Researcher: The target is the small subunit of 3-isopropylmalate dehydratase from Bacillota: MKISGKVVVYNHDNISTDQIIPGPYGYIKDMKEMAEHCLEGADRTLRERFRTVGNIFVAGSNFGCGSSREYAVIVLKESGVQAIVLKSAARIWYRNSVNLGLPVIFCQTLPDSIKEGEEIEIDLAAGTIREFATGVIHQGEGPSDFVMSMYKEGGIKPLMRKRVLGELPER

The starting design is a 63-residue minibinder: GREELYERLEKEYELYKKYSDELDDNEDEFWALIEEFFDGLDDGEDKDEIIENFKRGVERLIQ

A model of the two together, with the target as the first chain:
Amino acid sequence: MKISGKVVVYNHDNISTDQIIPGPYGYIKDMKEMAEHCLEGADRTLRERFRTVGNIFVAGSNFGCGSSREYAVIVLKESGVQAIVLKSAARIWYRNSVNLGLPVIFCQTLPDSIKEGEEIEIDLAAGTIREFATGVIHQGEGPSDFVMSMYKEGGIKPLMRKRVLGELPER
Amino acid sequence: GREELYERLEKEYELYKKYSDELDDNEDEFWALIEEFFDGLDDGEDKDEIIENFKRGVERLIQ
């Protein structure tokens, strides 16, 4: 499974779930409306940059720390984030990202070197990230086969449906 | 049938999810329960038996 795109870079550590989606917005029922406030607690420009710069988010260590709820992943998806490159993630946020089918790759080197707007290719199966401009290949940490199946199906519920019922229903 | 099996599986997932924040130590065990359920389904094991085993596994994790 390969994912290509331009990066939005916010190489900061300890981006909390309150920074991803501030608590007052957690009462909003419509996820598209809630996503208008995505990362508002970190940097108000990030949401628009996902629209205008790139759809692969690059951040530092311990991403998603603090109290975790599924909407801290959902708002990133609704903002157009296709994949996330991190140095590390908080366990509960990472589990929610996998369960909701938002790909995460762990890499210690890309966040420190990549520049905003540059294009990369993530090879999840190989656990690698390639920079298009330089040809540089970063070694990351690819998902297990089970986590890969979650990404391929779009999360745990679609995976369960496919495994039990066969093909996913059309809308 | 298979639709009822899916509904029972989803119910147990939602039960686990309700308590998962209190059970941070057991996240990898939950994914293992899902894989065991899938293995039983792939091996043609009895559907009532594999869902009951999954249910008991979830009950152990949320205690």
């Amino acid at each position: 499974m390969k994912i290509s795109g331009k990066v939005v870079v916010y190489n900061h550590d300890n981006i909390s779930t309150d920074q991803i989606i501030p608590g007052p917005y957690g009462y909003i029922k419509d996820m598209k409306e809630m996503a208008e406030h995505c990362l508002e607690g970190a940097d108000r420009t990030l949401r628009e940059r996902f629209r205008t710069v790139g759809n692969i988010f690059v951040a530092g260590s311990n991403f998603g720390c603090g109290s975790s709820r599924e909407y801290a992943v959902i708002v990133l998806k609704e903002s157009g984030v296709q994949a996330i490159v991190l140095k590390s993630a908080a366990r509960i946020w990472y589990r929610n990202s996998v369960n909701l089918g938002l790909p995460v790759i762990f890499c210690q080197t890309l966040p420190d070197s990549i520049k905003e707007g540059e294009e990369i290719e993530i090879d999840l199966a190989a656990g690698t990230i390639r920079e298009f401009a330089t040809g540089v290949i970063h070694q990351g940490e690819g998902p297990s086969d089970f986590v890969m199946s979650m990404y391929k199906e779009g999360g745990i519920k679609p995976l369960m449906r496919k495994r039990v019922l066969g093909e996913l229903p059309e809308r | 049938g298979r639709e009822e099996l899916y509904e029972r599986l989803e119910k147990e997932y939602e039960l686990y999810k309700k308590y998962s924040d209190e059970l941070d130590d057991n996240e990898d065990e939950f994914w293992a329960l899902i894989e065991e359920f899938f293995d039983g389904l792939d091996d043609g094991e009895d559907k009532d038996e594999i869902i009951e085993n999954f249910k008991r596994g979830v009950e152990r994790l949320i205690q």

How does it sit?

Modeller: All structures and binding changes here are computed, with no measurement to confirm them. Two binder helices lie against a mostly helical site. The first runs along the target's Ile156, Lys157, Met160 and Val164. The second covers the target's Phe146 and Met150, with salt bridges to its Arg91, Arg95 and Arg163.

Researcher: What happens with R2E, L9N and D24Q together?

Modeller: Binder Arg2 hydrogen-bonds to the backbone of target Val164, while Leu9 touches target Met160 and Asp24 touches target Ile92. The candidate ranks far worse, with no reliable placement on the target. Losing that bond or putting an amide against methionine could hurt, but the edits cannot be separated.

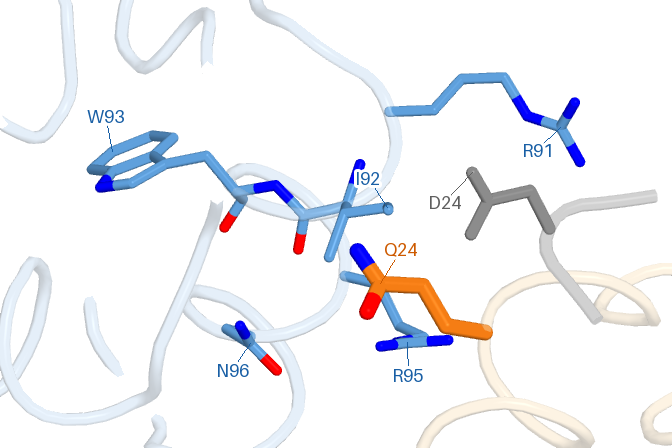
D24Q overlaid on the parent's pose near target Arg91, Ile92 and Arg95, with the old side chain gray, the new one orange and target residues blue. Dashes in these pictures mark polar contacts in a single prediction; the text follows the consensus of the predictions, so the two can differ.

Researcher: And Y13K?

Modeller: Binder Tyr13 rests on the target's Ile156, Lys157 and Met160. Predicted affinity decreases sharply, and the binder's position becomes uncertain. Lysine probably fails because it removes a broad ring and brings positive charge beside target Lys157.

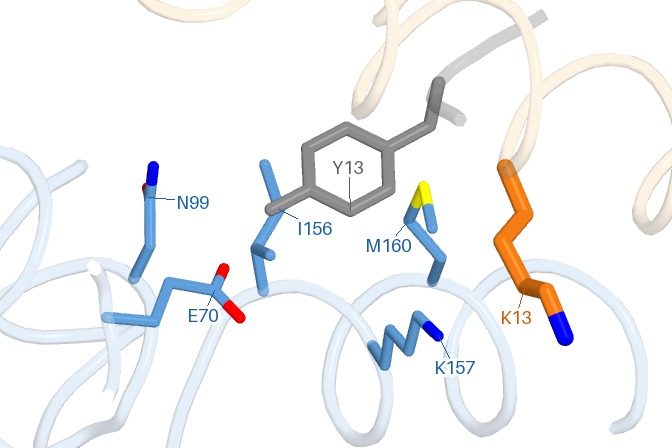
Y13K overlaid on the parent's pose near target Ile156, Lys157 and Met160.

Researcher: What about D24T?

Modeller: Asp24, in the binder's loop, leans on target Ile92. The candidate ranks about the same, so the parent stays. Threonine makes no lasting contact, which suggests the original one matters little.

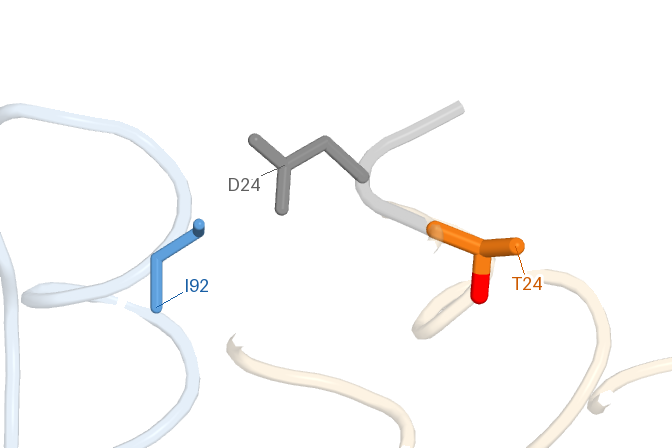
D24T beside target Ile92.

Researcher: How does F38M fare?

Modeller: Phe38, on the binder's second helix, meets the target's Phe146, Leu159, Met160 and Arg163. This candidate is expected to be a weaker binder. Methionine reaches only Met160 and Arg163, so the ring likely fills this hydrophobic patch better. New salt bridges to target Arg171 do not make up the difference.

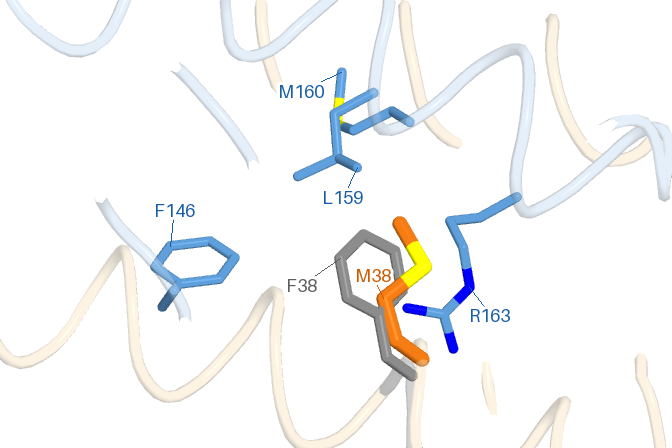
F38M among target Phe146, Leu159, Met160 and Arg163.

Researcher: Suppose we combine Y16E, L41P and D42A.

Modeller: Binder Tyr16 grazes target Arg95, Leu41 sits against target Val164, and Asp42 pairs with target Arg163. The result ranks much worse and has no dependable binding arrangement. Proline may disrupt the second helix, and alanine cannot form the salt bridge, though neither effect is isolated.

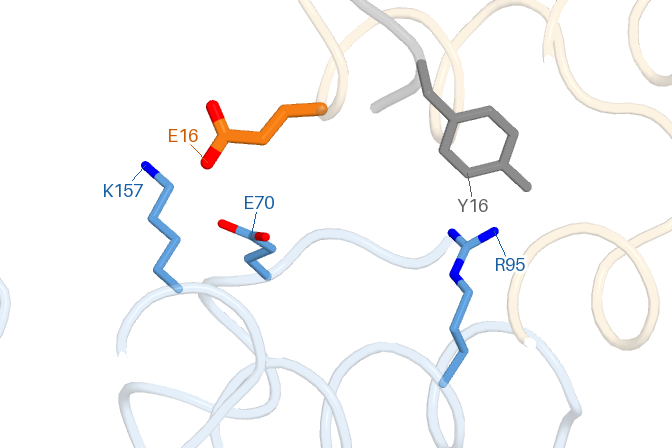
Y16E overlaid on the parent's pose near target Glu70, Arg95 and Lys157.

Researcher: What do E10Q, Y13V and N26L do?

Modeller: Binder Glu10 forms a salt bridge with target Lys157, Tyr13 covers the neighbouring patch, and loop residue Asn26 has no regular partner. Predicted affinity decreases greatly, leaving the pose unresolved. Valine may be too short to replace the ring, but the other edits could contribute.

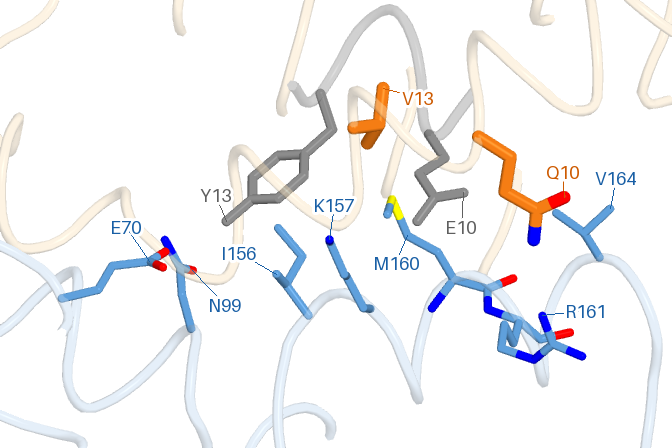
Y13V and E10Q overlaid on the parent's pose near target Ile156, Lys157 and Met160.

Researcher: And Y6I with K17M and F38E?

Modeller: Binder Tyr6 touches the target's Met160, Arg161, Val164 and Leu165. Binder Lys17 pairs with target Glu70, and Phe38 occupies its hydrophobic patch. The candidate is expected to be a far weaker binder, with no convincing pose. Burying glutamate in that patch is a plausible cause, entangled with the lost salt bridge and the change at position 6.

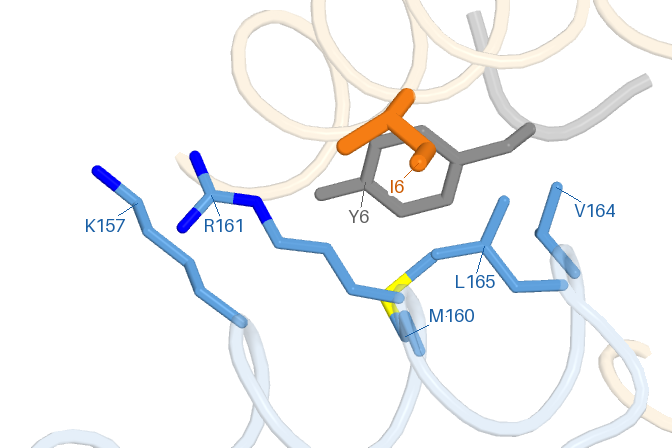
Y6I overlaid on the parent's pose near target Met160, Arg161, Val164 and Leu165.

Researcher: Does E3L change anything?

Modeller: Glu3, near the binder's N-terminus, contacts target Leu165. Predicted affinity is essentially unchanged, and the edit is not kept. Leucine touches the same residue, so extra hydrophobicity seems to offer little at this edge.

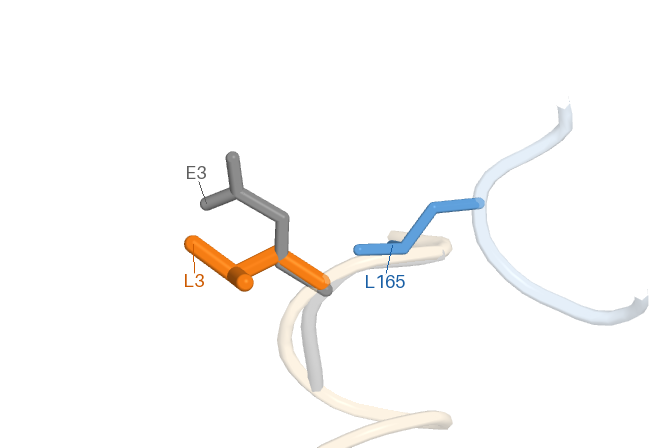
E3L beside target Leu165.

Researcher: What about W31Y?

Modeller: Binder Trp31 lies against the target's Arg95, Val98, Phe146, Val147 and Met150, and hydrogen-bonds to its Asn99. The candidate ranks better and becomes the parent. Tyrosine keeps Asn99, Phe146 and Met150, gives up the others and reaches target Ile156. Binder Glu35 also gains a salt bridge and a backbone hydrogen bond with target Arg171. The smaller ring may fit more comfortably while still offering a polar group.

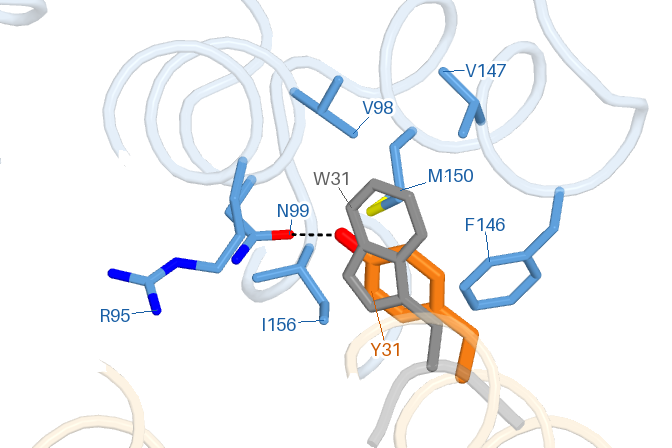
W31Y among target Asn99, Phe146, Met150 and Ile156.

Researcher: On that parent, how does L5I do?

Modeller: Binder Leu5 sits against target Val164. With the edit, predicted affinity decreases. Isoleucine still touches Val164, so the local contacts do not explain it. Binder Glu35 loses target Arg171, and branching near the backbone may suit the helix less well, but either explanation is tentative.

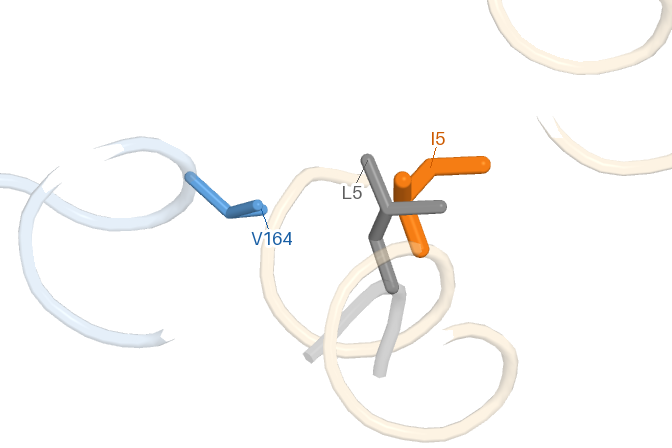
L5I beside target Val164.

Researcher: What of Y13F, K17Q and E27F together?

Modeller: Binder Tyr13 covers the target's Ile156, Lys157 and Met160, while binder Lys17 and Glu27 form salt bridges with target Glu70 and Arg91, respectively. The candidate ranks level with the parent, which stays. Phe13 keeps the same partners, suggesting the hydroxyl is dispensable. Gln17 only brushes the target, and Phe27 lies on the target's Arg91, Tyr94 and Arg95. Gains and losses may cancel.

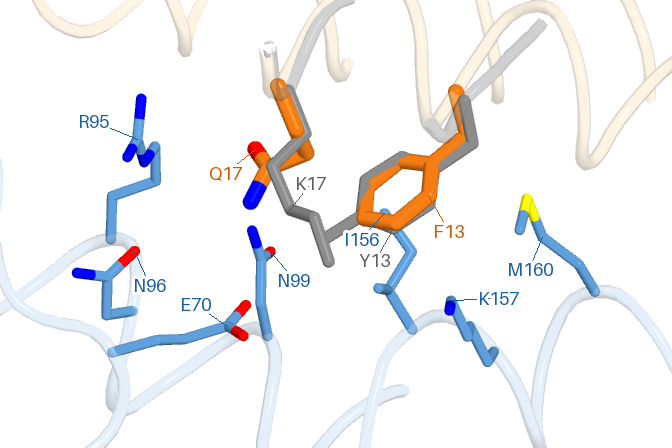
Y13F and K17Q near target Glu70, Ile156, Lys157 and Met160.

Researcher: And E27D, F38Y and D39L?

Modeller: In this parent, binder Glu27 pairs with target Arg91 and Asp39 with target Arg171. Phe38 touches the target's Leu159, Met160, Arg163 and Arg171. The combination ranks far worse, and no trustworthy pose emerges. A shorter acid, a hydroxyl in a hydrophobic patch and a lost charge could each contribute.

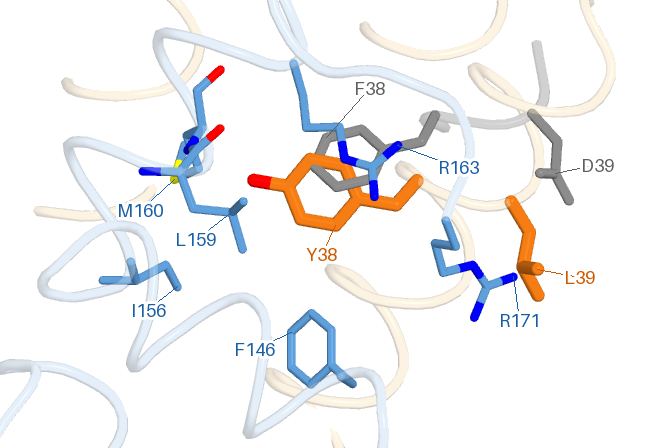
F38Y and D39L overlaid on the parent's pose near target Leu159, Met160, Arg163 and Arg171.

Researcher: How about Y6L, E10Y and E12V?

Modeller: Binder Tyr6 now touches the target's Met160, Arg161 and Val164, Glu10 pairs with target Lys157, and Glu12 has no consistent contact. This candidate is expected to be a stronger binder, and all three edits carry forward. Leu6 keeps those partners and adds target Leu165. Tyr10 lies on target Lys157 and Met160 and hydrogen-bonds to the Lys157 backbone, while Val12 stays clear. Better packing may outweigh the lost salt bridges from binder Glu10 and Glu14, but no single edit can be credited.

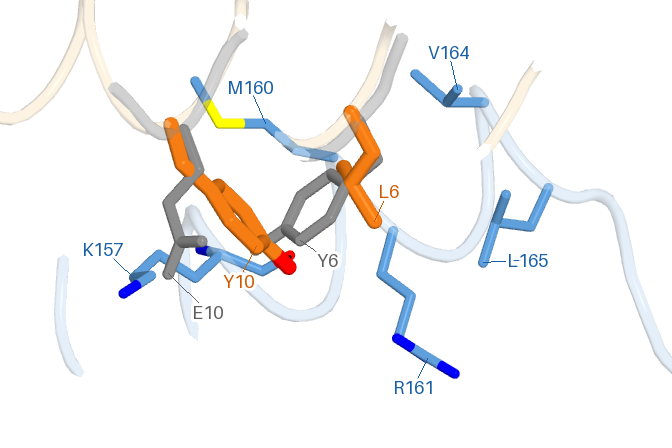
Y6L and E10Y along target Lys157, Met160, Arg161, Val164 and Leu165.

Researcher: What does I34F do to the new parent?

Modeller: Binder Ile34 nestles against the target's Phe146, Ile156 and Met160. The candidate ranks worse. Phenylalanine has the same neighbours, but binder Tyr10 loses its backbone hydrogen bond, so the bulkier ring may nudge the helices out of position.

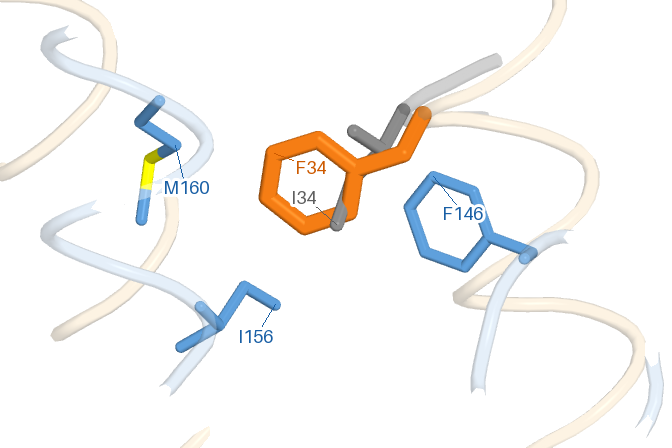
I34F among target Phe146, Ile156 and Met160.

Researcher: And Y13D?

Modeller: Binder Tyr13 still spans the target's Ile156, Lys157 and Met160. Predicted affinity decreases steeply. Aspartate hardly reaches any of them. Since both charges fare badly here, even one opposite to that of Lys157, the position probably needs a large nonpolar surface.

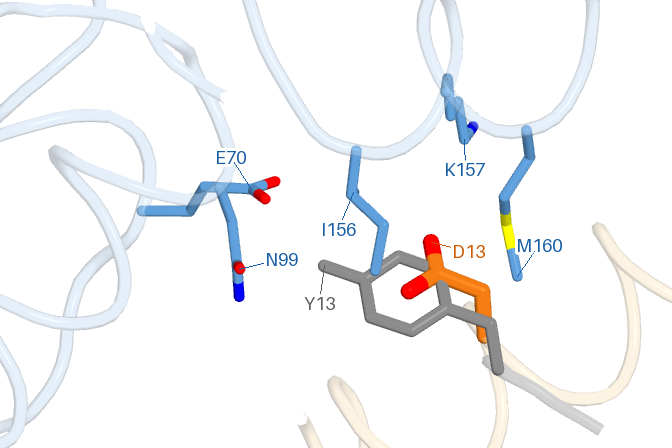
Y13D near target Ile156, Lys157 and Met160.

Researcher: What about I34K?

Modeller: Binder Ile34 has those same nonpolar neighbours, the target's Phe146, Ile156 and Met160. The candidate is expected to be a much weaker binder, and its placement is unclear. Burying a charge there is likely costly.

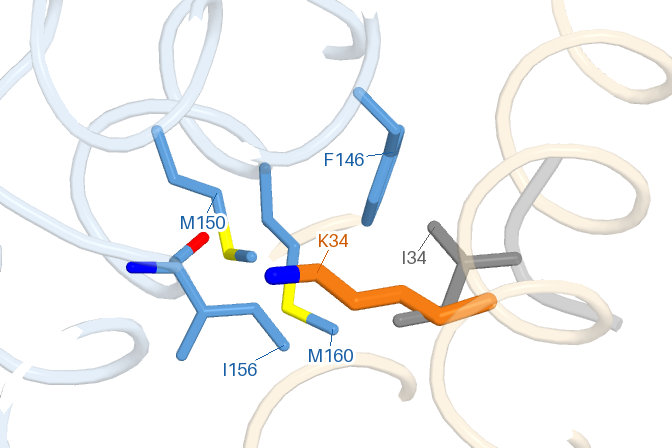
I34K overlaid on the parent's pose near target Phe146, Met150, Ile156 and Met160.

Researcher: Which design comes out best overall?

Modeller: The one carrying W31Y, Y6L, E10Y and E12V. It ranks better than the start and has a confidently predicted interface: GREELLERLYKVYELYKKYSDELDDNEDEFYALIEEFFDGLDDGEDKDEIIENFKRGVERLIQ

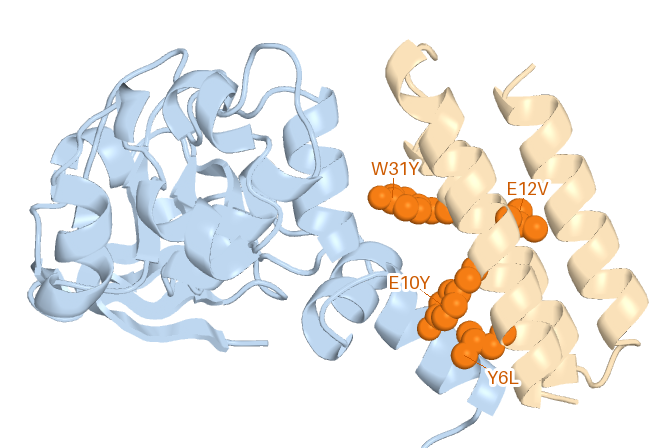
The final complex, with the target pale blue, the binder pale orange and side chains that differ from the start as orange spheres.

Researcher: So what does this target want from a binder?

Modeller: The predictions favor close-fitting nonpolar cover over the target's Phe146, Ile156, Met160 and Val164. On the binder, that means an aromatic ring at 13, isoleucine at 34, phenylalanine at 38 and leucine at 5. Tyrosine is preferred to tryptophan at 31, where it hydrogen-bonds to target Asn99. Leu6 and Tyr10 are favored as part of a set with Val12.

Around this core, the best design pairs binder Lys17 with target Glu70, and binder Asp21, Glu27 and Asp42 with target Arg95, Arg91 and Arg163, though no candidate isolates their value. Binder positions 3 and 24 appear tolerant. The predictions argue against charge at 13 or 34, extra bulk at 34, and even the mild swaps to isoleucine at 5 or methionine at 38.